# A nanobody against a DUF6968 protein from Blastococcus saxobsidens

The surface this nanobody covers combines a glycine-rich strand, a neighbouring helix bearing leucines, and loops that carry aspartates. It belongs to a DUF6968 domain-containing protein from Blastococcus saxobsidens. Every structure and binding effect described here is computed rather than measured.

Target sequence: MTMVQQLGQVVAERRLEAVAADGTRTPVTVLIGAPVPDPAGGGDWFCPHRVDGLGEDSAGGAFGVDSLQALLLSVHALRLGLDQRAEEASVRLEWLGLPDTGLTVPPPFLGLRPRG

Starting nanobody: EVQLVESGGGLVQPGGSLRLSCAASGRTSRIAAMAWFRQAPGQEREFVAGIIVRSGTTLYADSVRGRFTNSRDNSKNTLYLQMNSLRAEDTAVYYCAAAFSFDTGILGIELAYLYWGQGTLVTVSS

Predicted starting complex, target first:
Amino acid sequence: MTMVQQLGQVVAERRLEAVAADGTRTPVTVLIGAPVPDPAGGGDWFCPHRVDGLGEDSAGGAFGVDSLQALLLSVHALRLGLDQRAEEASVRLEWLGLPDTGLTVPPPFLGLRPRG
Amino acid sequence: EVQLVESGGGLVQPGGSLRLSCAASGRTSRIAAMAWFRQAPGQEREFVAGIIVRSGTTLYADSVRGRFTNSRDNSKNTLYLQMNSLRAEDTAVYYCAAAFSFDTGILGIELAYLYWGQGTLVTVSS
């Protein structure tokens, strides 16, 4: 429970299953905390997130110029981290029985430069 | 916007040492993680070392653990890579990268990094 203390108010959750080669299924929980103003000031925002049940529990987050950018960047980081940790653990992640986490954020909403 | 400028590369003999620096400037308050990647000729870019800015937590590629030390001077927004016991296979262009997100699972993932320096060449040759 110690890592949850840094998450703040949870605003979104996704429950996944990690599926091993032998068919074993274990629950994985993804939590997104409310974006908050960066306590260092300057007008930036931070969106914390947490993953439980995929190996060691982890916590992370993302900074953004506003609360929405912080949220979208945090979701993008969640997707990348889940994919990497699933590969390392030799499991497939499923959501609603589909072999996809459903955590896709289009590039224009990440603040990345569009290709000309 | 964030600008990253690497320095400290050069020619060194096997067993020698170099210290790389990466100065970050611009709107650096959102930098959550920084890392070093390297690319040898004909190879894909690979992770070397990363750091979560606010906690100081570091991660190293297996090939450099025990030889390289990643550190950051928060007051100067500068990332350092102390490279000791250098080997010929450490020859590469070294890139500094910065991300607005952190999680230990993504420190080594190139796609997590939004800003990149121009690179500094390290040559280890007898």

Residues are numbered sequentially along each chain, without an antibody numbering scheme. Initially, the binder's CDR3 loop lies along the strand and helix, while CDR1 and CDR2 reach the acidic loops. Each step makes replacements in the binder's parent sequence, the best design so far, and is judged against it.

Step 1. F102→T changes a CDR3 residue that rests on target F46, G60 and G61 and pairs with G61 backbone to backbone. The predicted verdict is an improved binder. The pose shifts: T102 keeps the F46 contact and the pairing, and it joins binder S101 and D103 in making new hydrogen bonds to the G61 backbone. These bonds may outweigh the loss of the ring and of a salt bridge from binder R30 to target D44. T102 is carried forward.

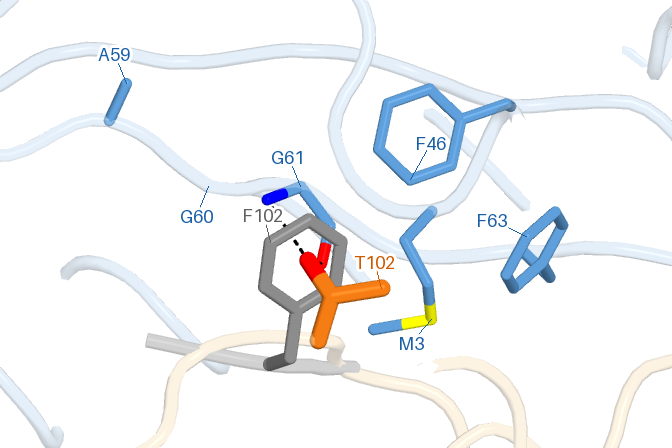
F102→T beside target F46, G60 and G61, with the old side chain gray, the new one orange and target residues blue. Each close-up shows one of several predicted models, with close polar atoms joined by dashes; a bond that most other predictions lack is treated as absent in the text.

Step 2. L111→G removes a CDR3 side chain that lies against target L80, at a position whose backbone hydrogen-bonds to target H76. Under this variant, interaction with the target is predicted to be favoured. The H76 bond survives without the leucine packing. Glycine may relieve crowding at the helix or let the loop bend more easily, and it enters the parent sequence.

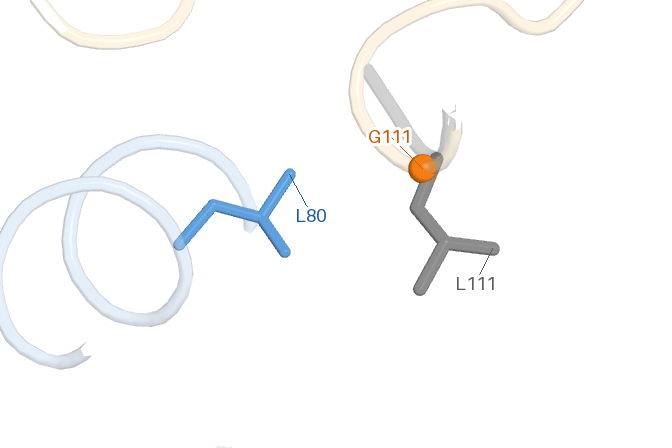
L111→G beside target L80.

Step 3. S29→F replaces a CDR1 serine that hydrogen-bonds to target D44. The model suggests that affinity ends up lower than before. The ring settles on target V65, but the D44 bond disappears and binder R30 leaves target G64. A hydroxyl probably suits this acidic loop better, so S29 stays.

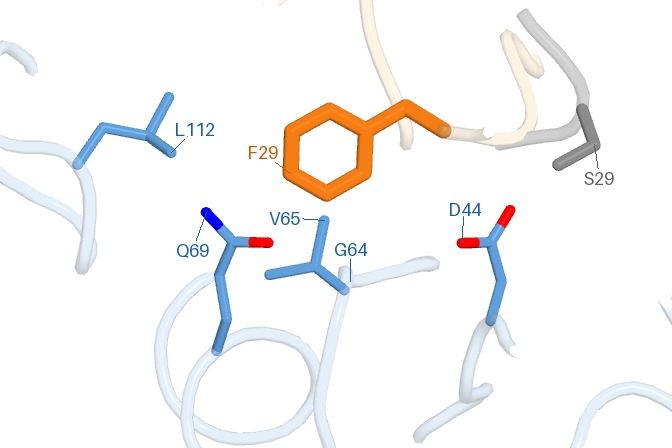
S29→F near target D44 and V65, with the old binder laid onto the new pose.

Step 4. T102→F restores the ring in place of a threonine that touches target F46 and hydrogen-bonds to G61. Carrying it, the binder is predicted to interact far more weakly than the parent sequence does. Packing on G60 and G61 returns, but binder S101 and D103 lose their bonds to G61, and binder G111 loses its bond to H76. In this loop, the ring seems to disturb its neighbours. T102 stays.

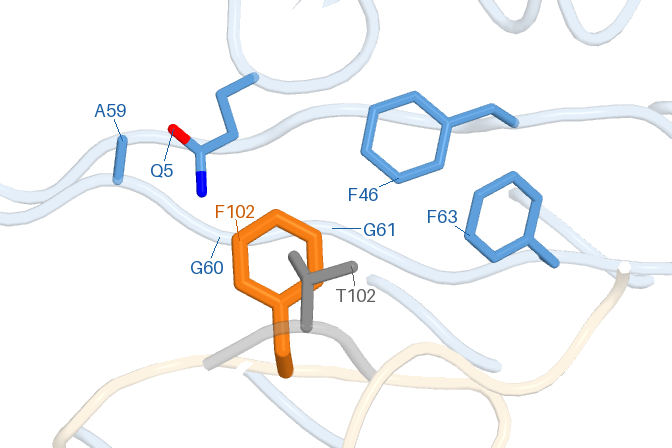
T102→F beside target F46, G60 and G61.

Step 5. S29→T/F100→L/D103→Y/I109→L alters CDR1 and CDR3. On the target, S29 bonds to D44, F100 pairs with the F63 backbone and touches L73, D103 bonds to H49 and G61, and I109 meets Q84. With these replacements, the complex is expected to be much less stable. No reliable pose emerges, so blame cannot be assigned, and the set is dropped.

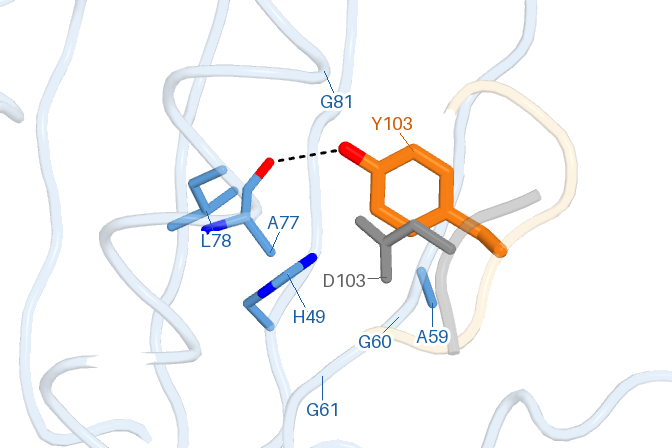
D103→Y near target H49, G61 and A77.

Step 6. R54→T/F100→H/G105→I/I109→A involves CDR2's R54, which forms a salt bridge with target D38 and leans on F63. In CDR3, F100 contacts target F63 and L73, G105 grazes Q84, and I109 packs against it. In this variant, predicted recognition is far poorer than in the parent sequence. The binder cannot be placed with confidence, leaving no contacts to explain the result. None of the replacements is kept.

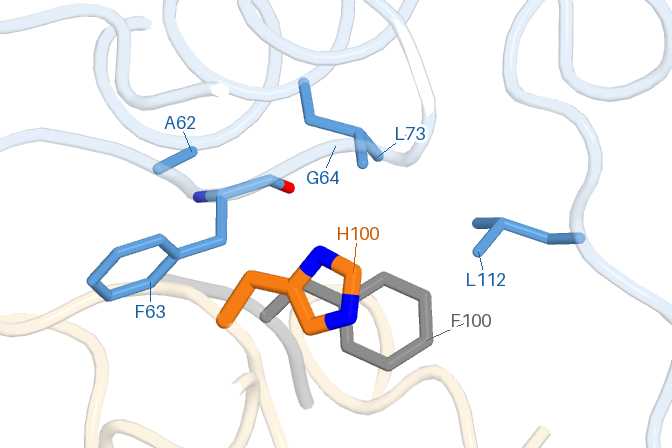
F100→H near target F63 and L73.

Step 7. R27→N/S29→N/S101→N/T102→L changes CDR1's salt bridge and hydrogen bond to target D44, along with CDR3 residues bonded to target G61. The computed verdict is a severely impaired binder, and its position is uncertain. Disturbing both polar patches together may be too much, though no single cause is isolated. The parent sequence stands.

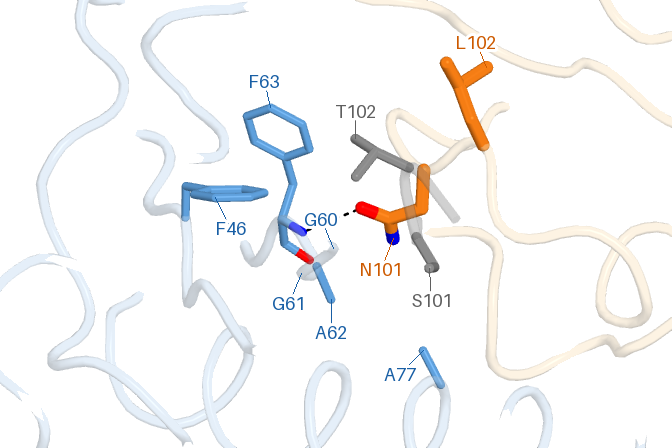
S101→N/T102→L near target F46, G61 and A62.

Step 8. F100→L/D103→T/I106→N/Y115→W falls entirely in CDR3. On the target, F100 meets F63 and L73, D103 bonds to H49 and G61, I106 rests on A77 and L80, and Y115 touches L112. Under this variant, interaction is predicted to be strongly disfavoured, with no dependable pose. Asparagine looks ill suited to a nonpolar helix face, but its share of the loss is unknown. The set is discarded.

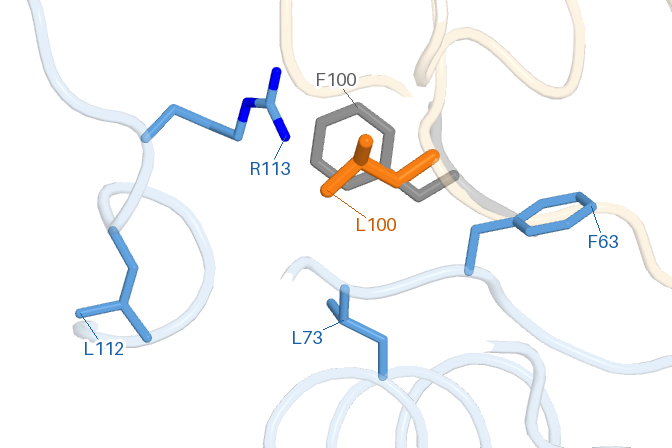
F100→L near target F63, L73 and L112.

Step 9. G111→F puts a ring where only the backbone bonds to target H76. The model suggests that this lowers affinity. The bond persists and F111 packs on target L80, much as leucine did. Added contact need not help: bulk here probably crowds the helix or restricts the loop. G111 stays.

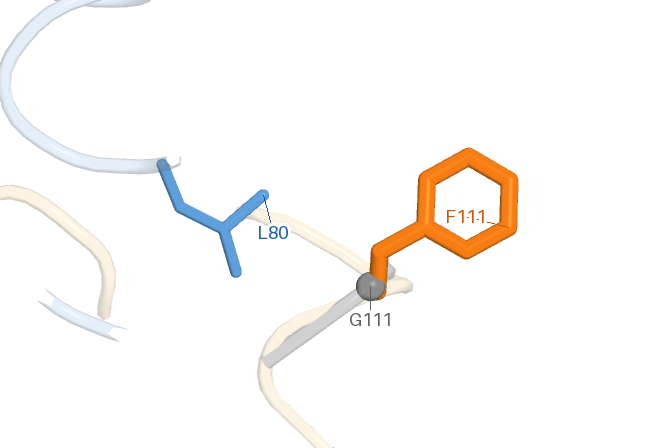
G111→F beside target L80.

Step 10. R54→S/F100→Y/G111→E/L114→N changes the binder residues that meet target D38 and F63 (R54), F63 and L73 (F100), H76 (G111) and L112 (L114). Carrying them, the binder forms a far weaker predicted interaction. Y100 and N114 retain the old contacts, and E111 adds packing on target H76 and L80 and a salt bridge to R79, but S54 has no stable partner. Losing the arginine and filling position 111 are both plausible causes. Nothing is carried forward.

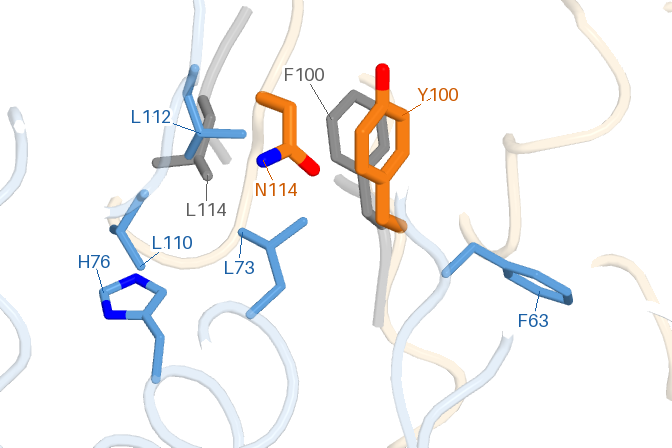
F100→Y/L114→N near target F63, L73 and L112.

Step 11. R54→S alone shortens the residue that reaches target D38 and F63. Assuming the binder acquires it, the modelled complex is less stable. Serine holds neither partner, and new contacts from binder R27 to target G42 and binder F100 to F63 do not compensate. Arginine probably supplies both the charge for D38 and the length to lie on the F63 ring, and it is retained.

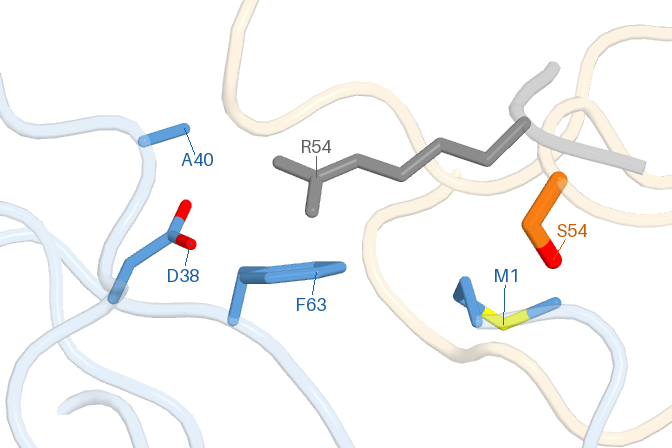
R54→S near target D38 and F63.

Step 12. S101→I replaces a CDR3 serine that hydrogen-bonds to the target's G61 backbone. In this variant, predicted recognition is poorer. Isoleucine trades that bond for packing on target A77. A small polar residue seems to fit better between strand and helix, so S101 stays.

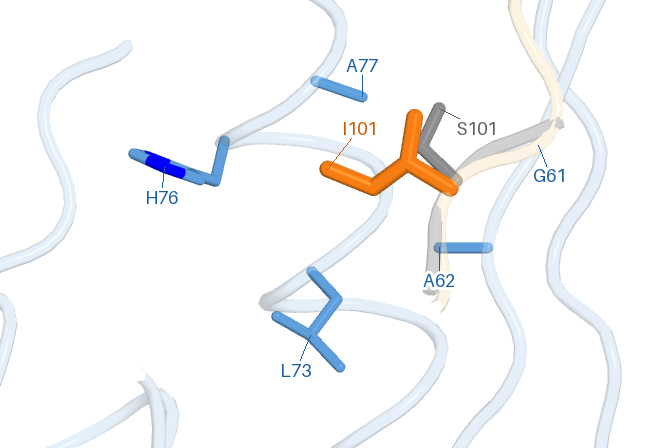
S101→I near target G61, A62 and A77.

Step 13. T102→F/D103→E/G105→N/I109→T reworks CDR3. On the target, T102 contacts F46 and G61, D103 bonds to H49 and G61, G105 brushes Q84, and I109 rests on it. The predicted verdict is an improved binder. In a shifted pose, F102 covers target F46 and G60, E103 both bonds to and packs on H49, and T109 touches L80. N105 hydrogen-bonds to the target backbone at E56 and D57 and lies against S58, while the unchanged binder T104 now pairs with the A59 backbone. This longer grip on the strand may outweigh lost contacts with target G61, L73 and A77. No replacement can take sole credit, but the contrast with step 4 suggests that the ring's value depends on its neighbours. All four enter the parent sequence.

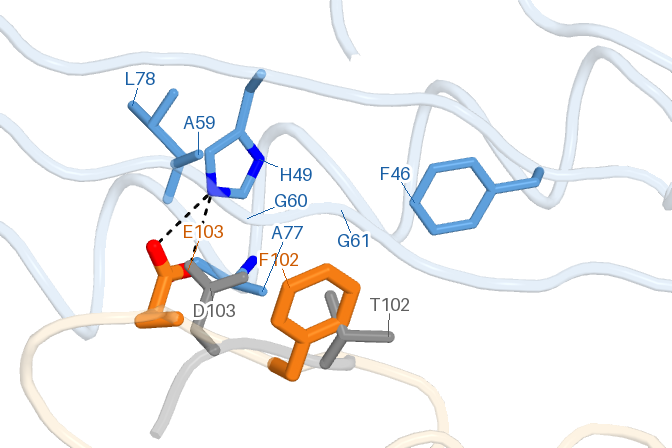
T102→F/D103→E near target F46, H49 and G60.

Step 14. F100→Y adds a hydroxyl to a residue paired with the target's F63 backbone. Under this variant, interaction is predicted to be essentially unaffected. Tyrosine preserves the pairing and also touches target L112. The backbone bond probably matters most here, and either ring supports it. F100 remains.

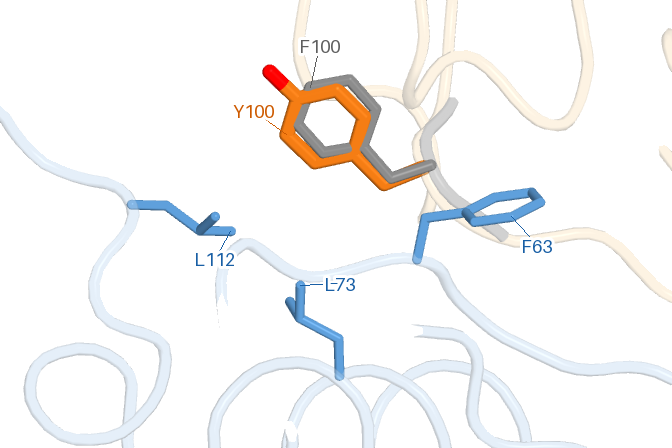
F100→Y near target F63 and L112.

Step 15. G111→E introduces a charged side chain where glycine now only skims target L80. The model suggests that affinity falls far below that of the parent sequence. E111 packs on L80, its backbone bonds to H76, and binder E103 gains a salt bridge to target R85, yet binder T104 loses its bonds to A59. A side chain at 111 may shift the loop out of its strand pairing. Glycine is kept.

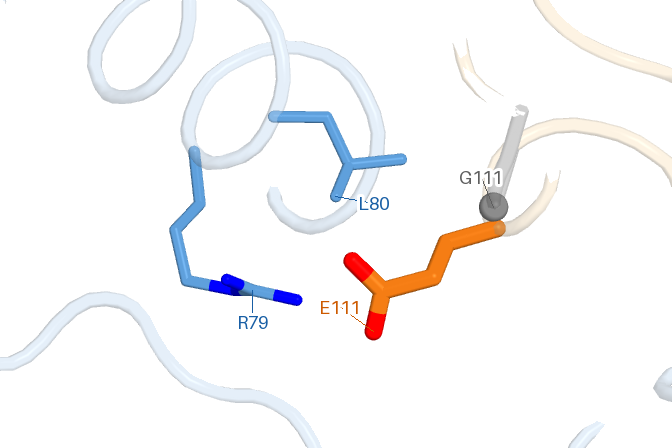
G111→E beside target R79 and L80.

Step 16. F102→D replaces the ring that rests on target F46 and G60, at a position paired with G61. Carrying it, the binder is predicted to interact much more weakly. Aspartate still touches F46 and bonds to target Q5, but the backbone pairings with G61 and A59 both go, and extra CDR1 contacts do not make up for them. Unlike threonine or phenylalanine, a charged residue seems unable to hold this position on the strand. F102 stays.

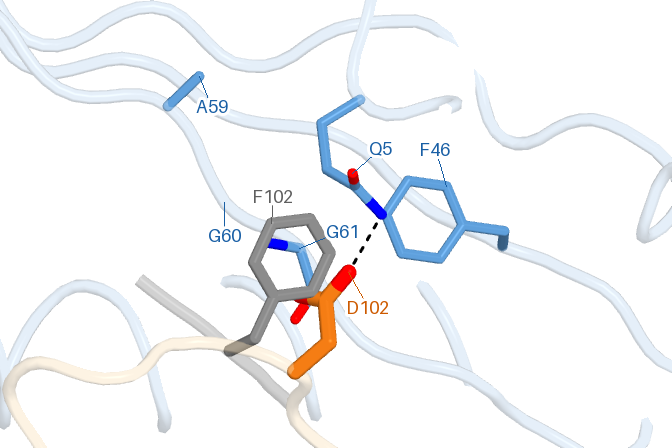
F102→D near target Q5, F46 and G61.

Step 17. R30→Y/N105→M/A112→D/L114→F changes CDR1's R30, which lies across target D44, F63, G64 and V65. In CDR3, N105 bonds to target E56 and D57, A112 lightly touches L80, and L114 meets target L112. With these replacements, the complex is expected to be far less stable. No trustworthy pose is found, so the cause is unresolved and the set is rejected.

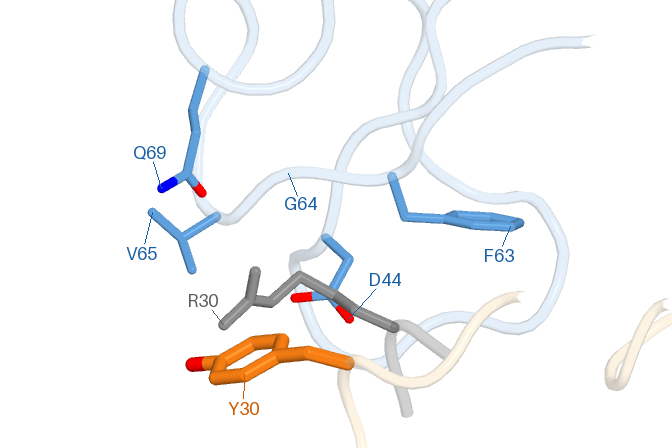
R30→Y near target D44, F63 and V65.

The best design comes from step 13 and is predicted to bind far better than the starting nanobody. Its net changes are D103→E/G105→N/I109→T/L111→G.

Final sequence: EVQLVESGGGLVQPGGSLRLSCAASGRTSRIAAMAWFRQAPGQEREFVAGIIVRSGTTLYADSVRGRFTNSRDNSKNTLYLQMNSLRAEDTAVYYCAAAFSFETNILGTEGAYLYWGQGTLVTVSS

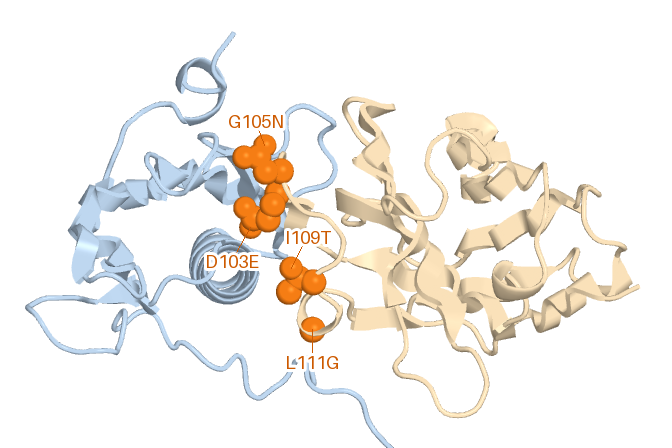
The final complex, with the target pale blue, the binder pale orange and side chains that differ from the start as orange spheres.

The predictions favour a CDR3 that runs along the target's strand, with binder positions 100, 102 and 104 paired to the backbone of F63, G61 and A59. Position 100 accepts phenylalanine or tyrosine, and 101 prefers serine to isoleucine. Position 102 needs an uncharged residue matched to its neighbours: threonine in the earlier loop, or phenylalanine alongside E103, N105 and T109, a combination supported only as a group.

Outside CDR3, the predictions favour a hydroxyl at binder 29 for target D44 and arginine at 54 for target D38 and F63. Binder R30, I106 and L114 also pack against the target, though none is tested alone. Glycine is preferred at 111, where leucine, phenylalanine and glutamate all fare worse despite packing on target L80. Avoid bulk there, aspartate at 102, and trading the hydrogen bonds at 29 or 101 for nonpolar contact.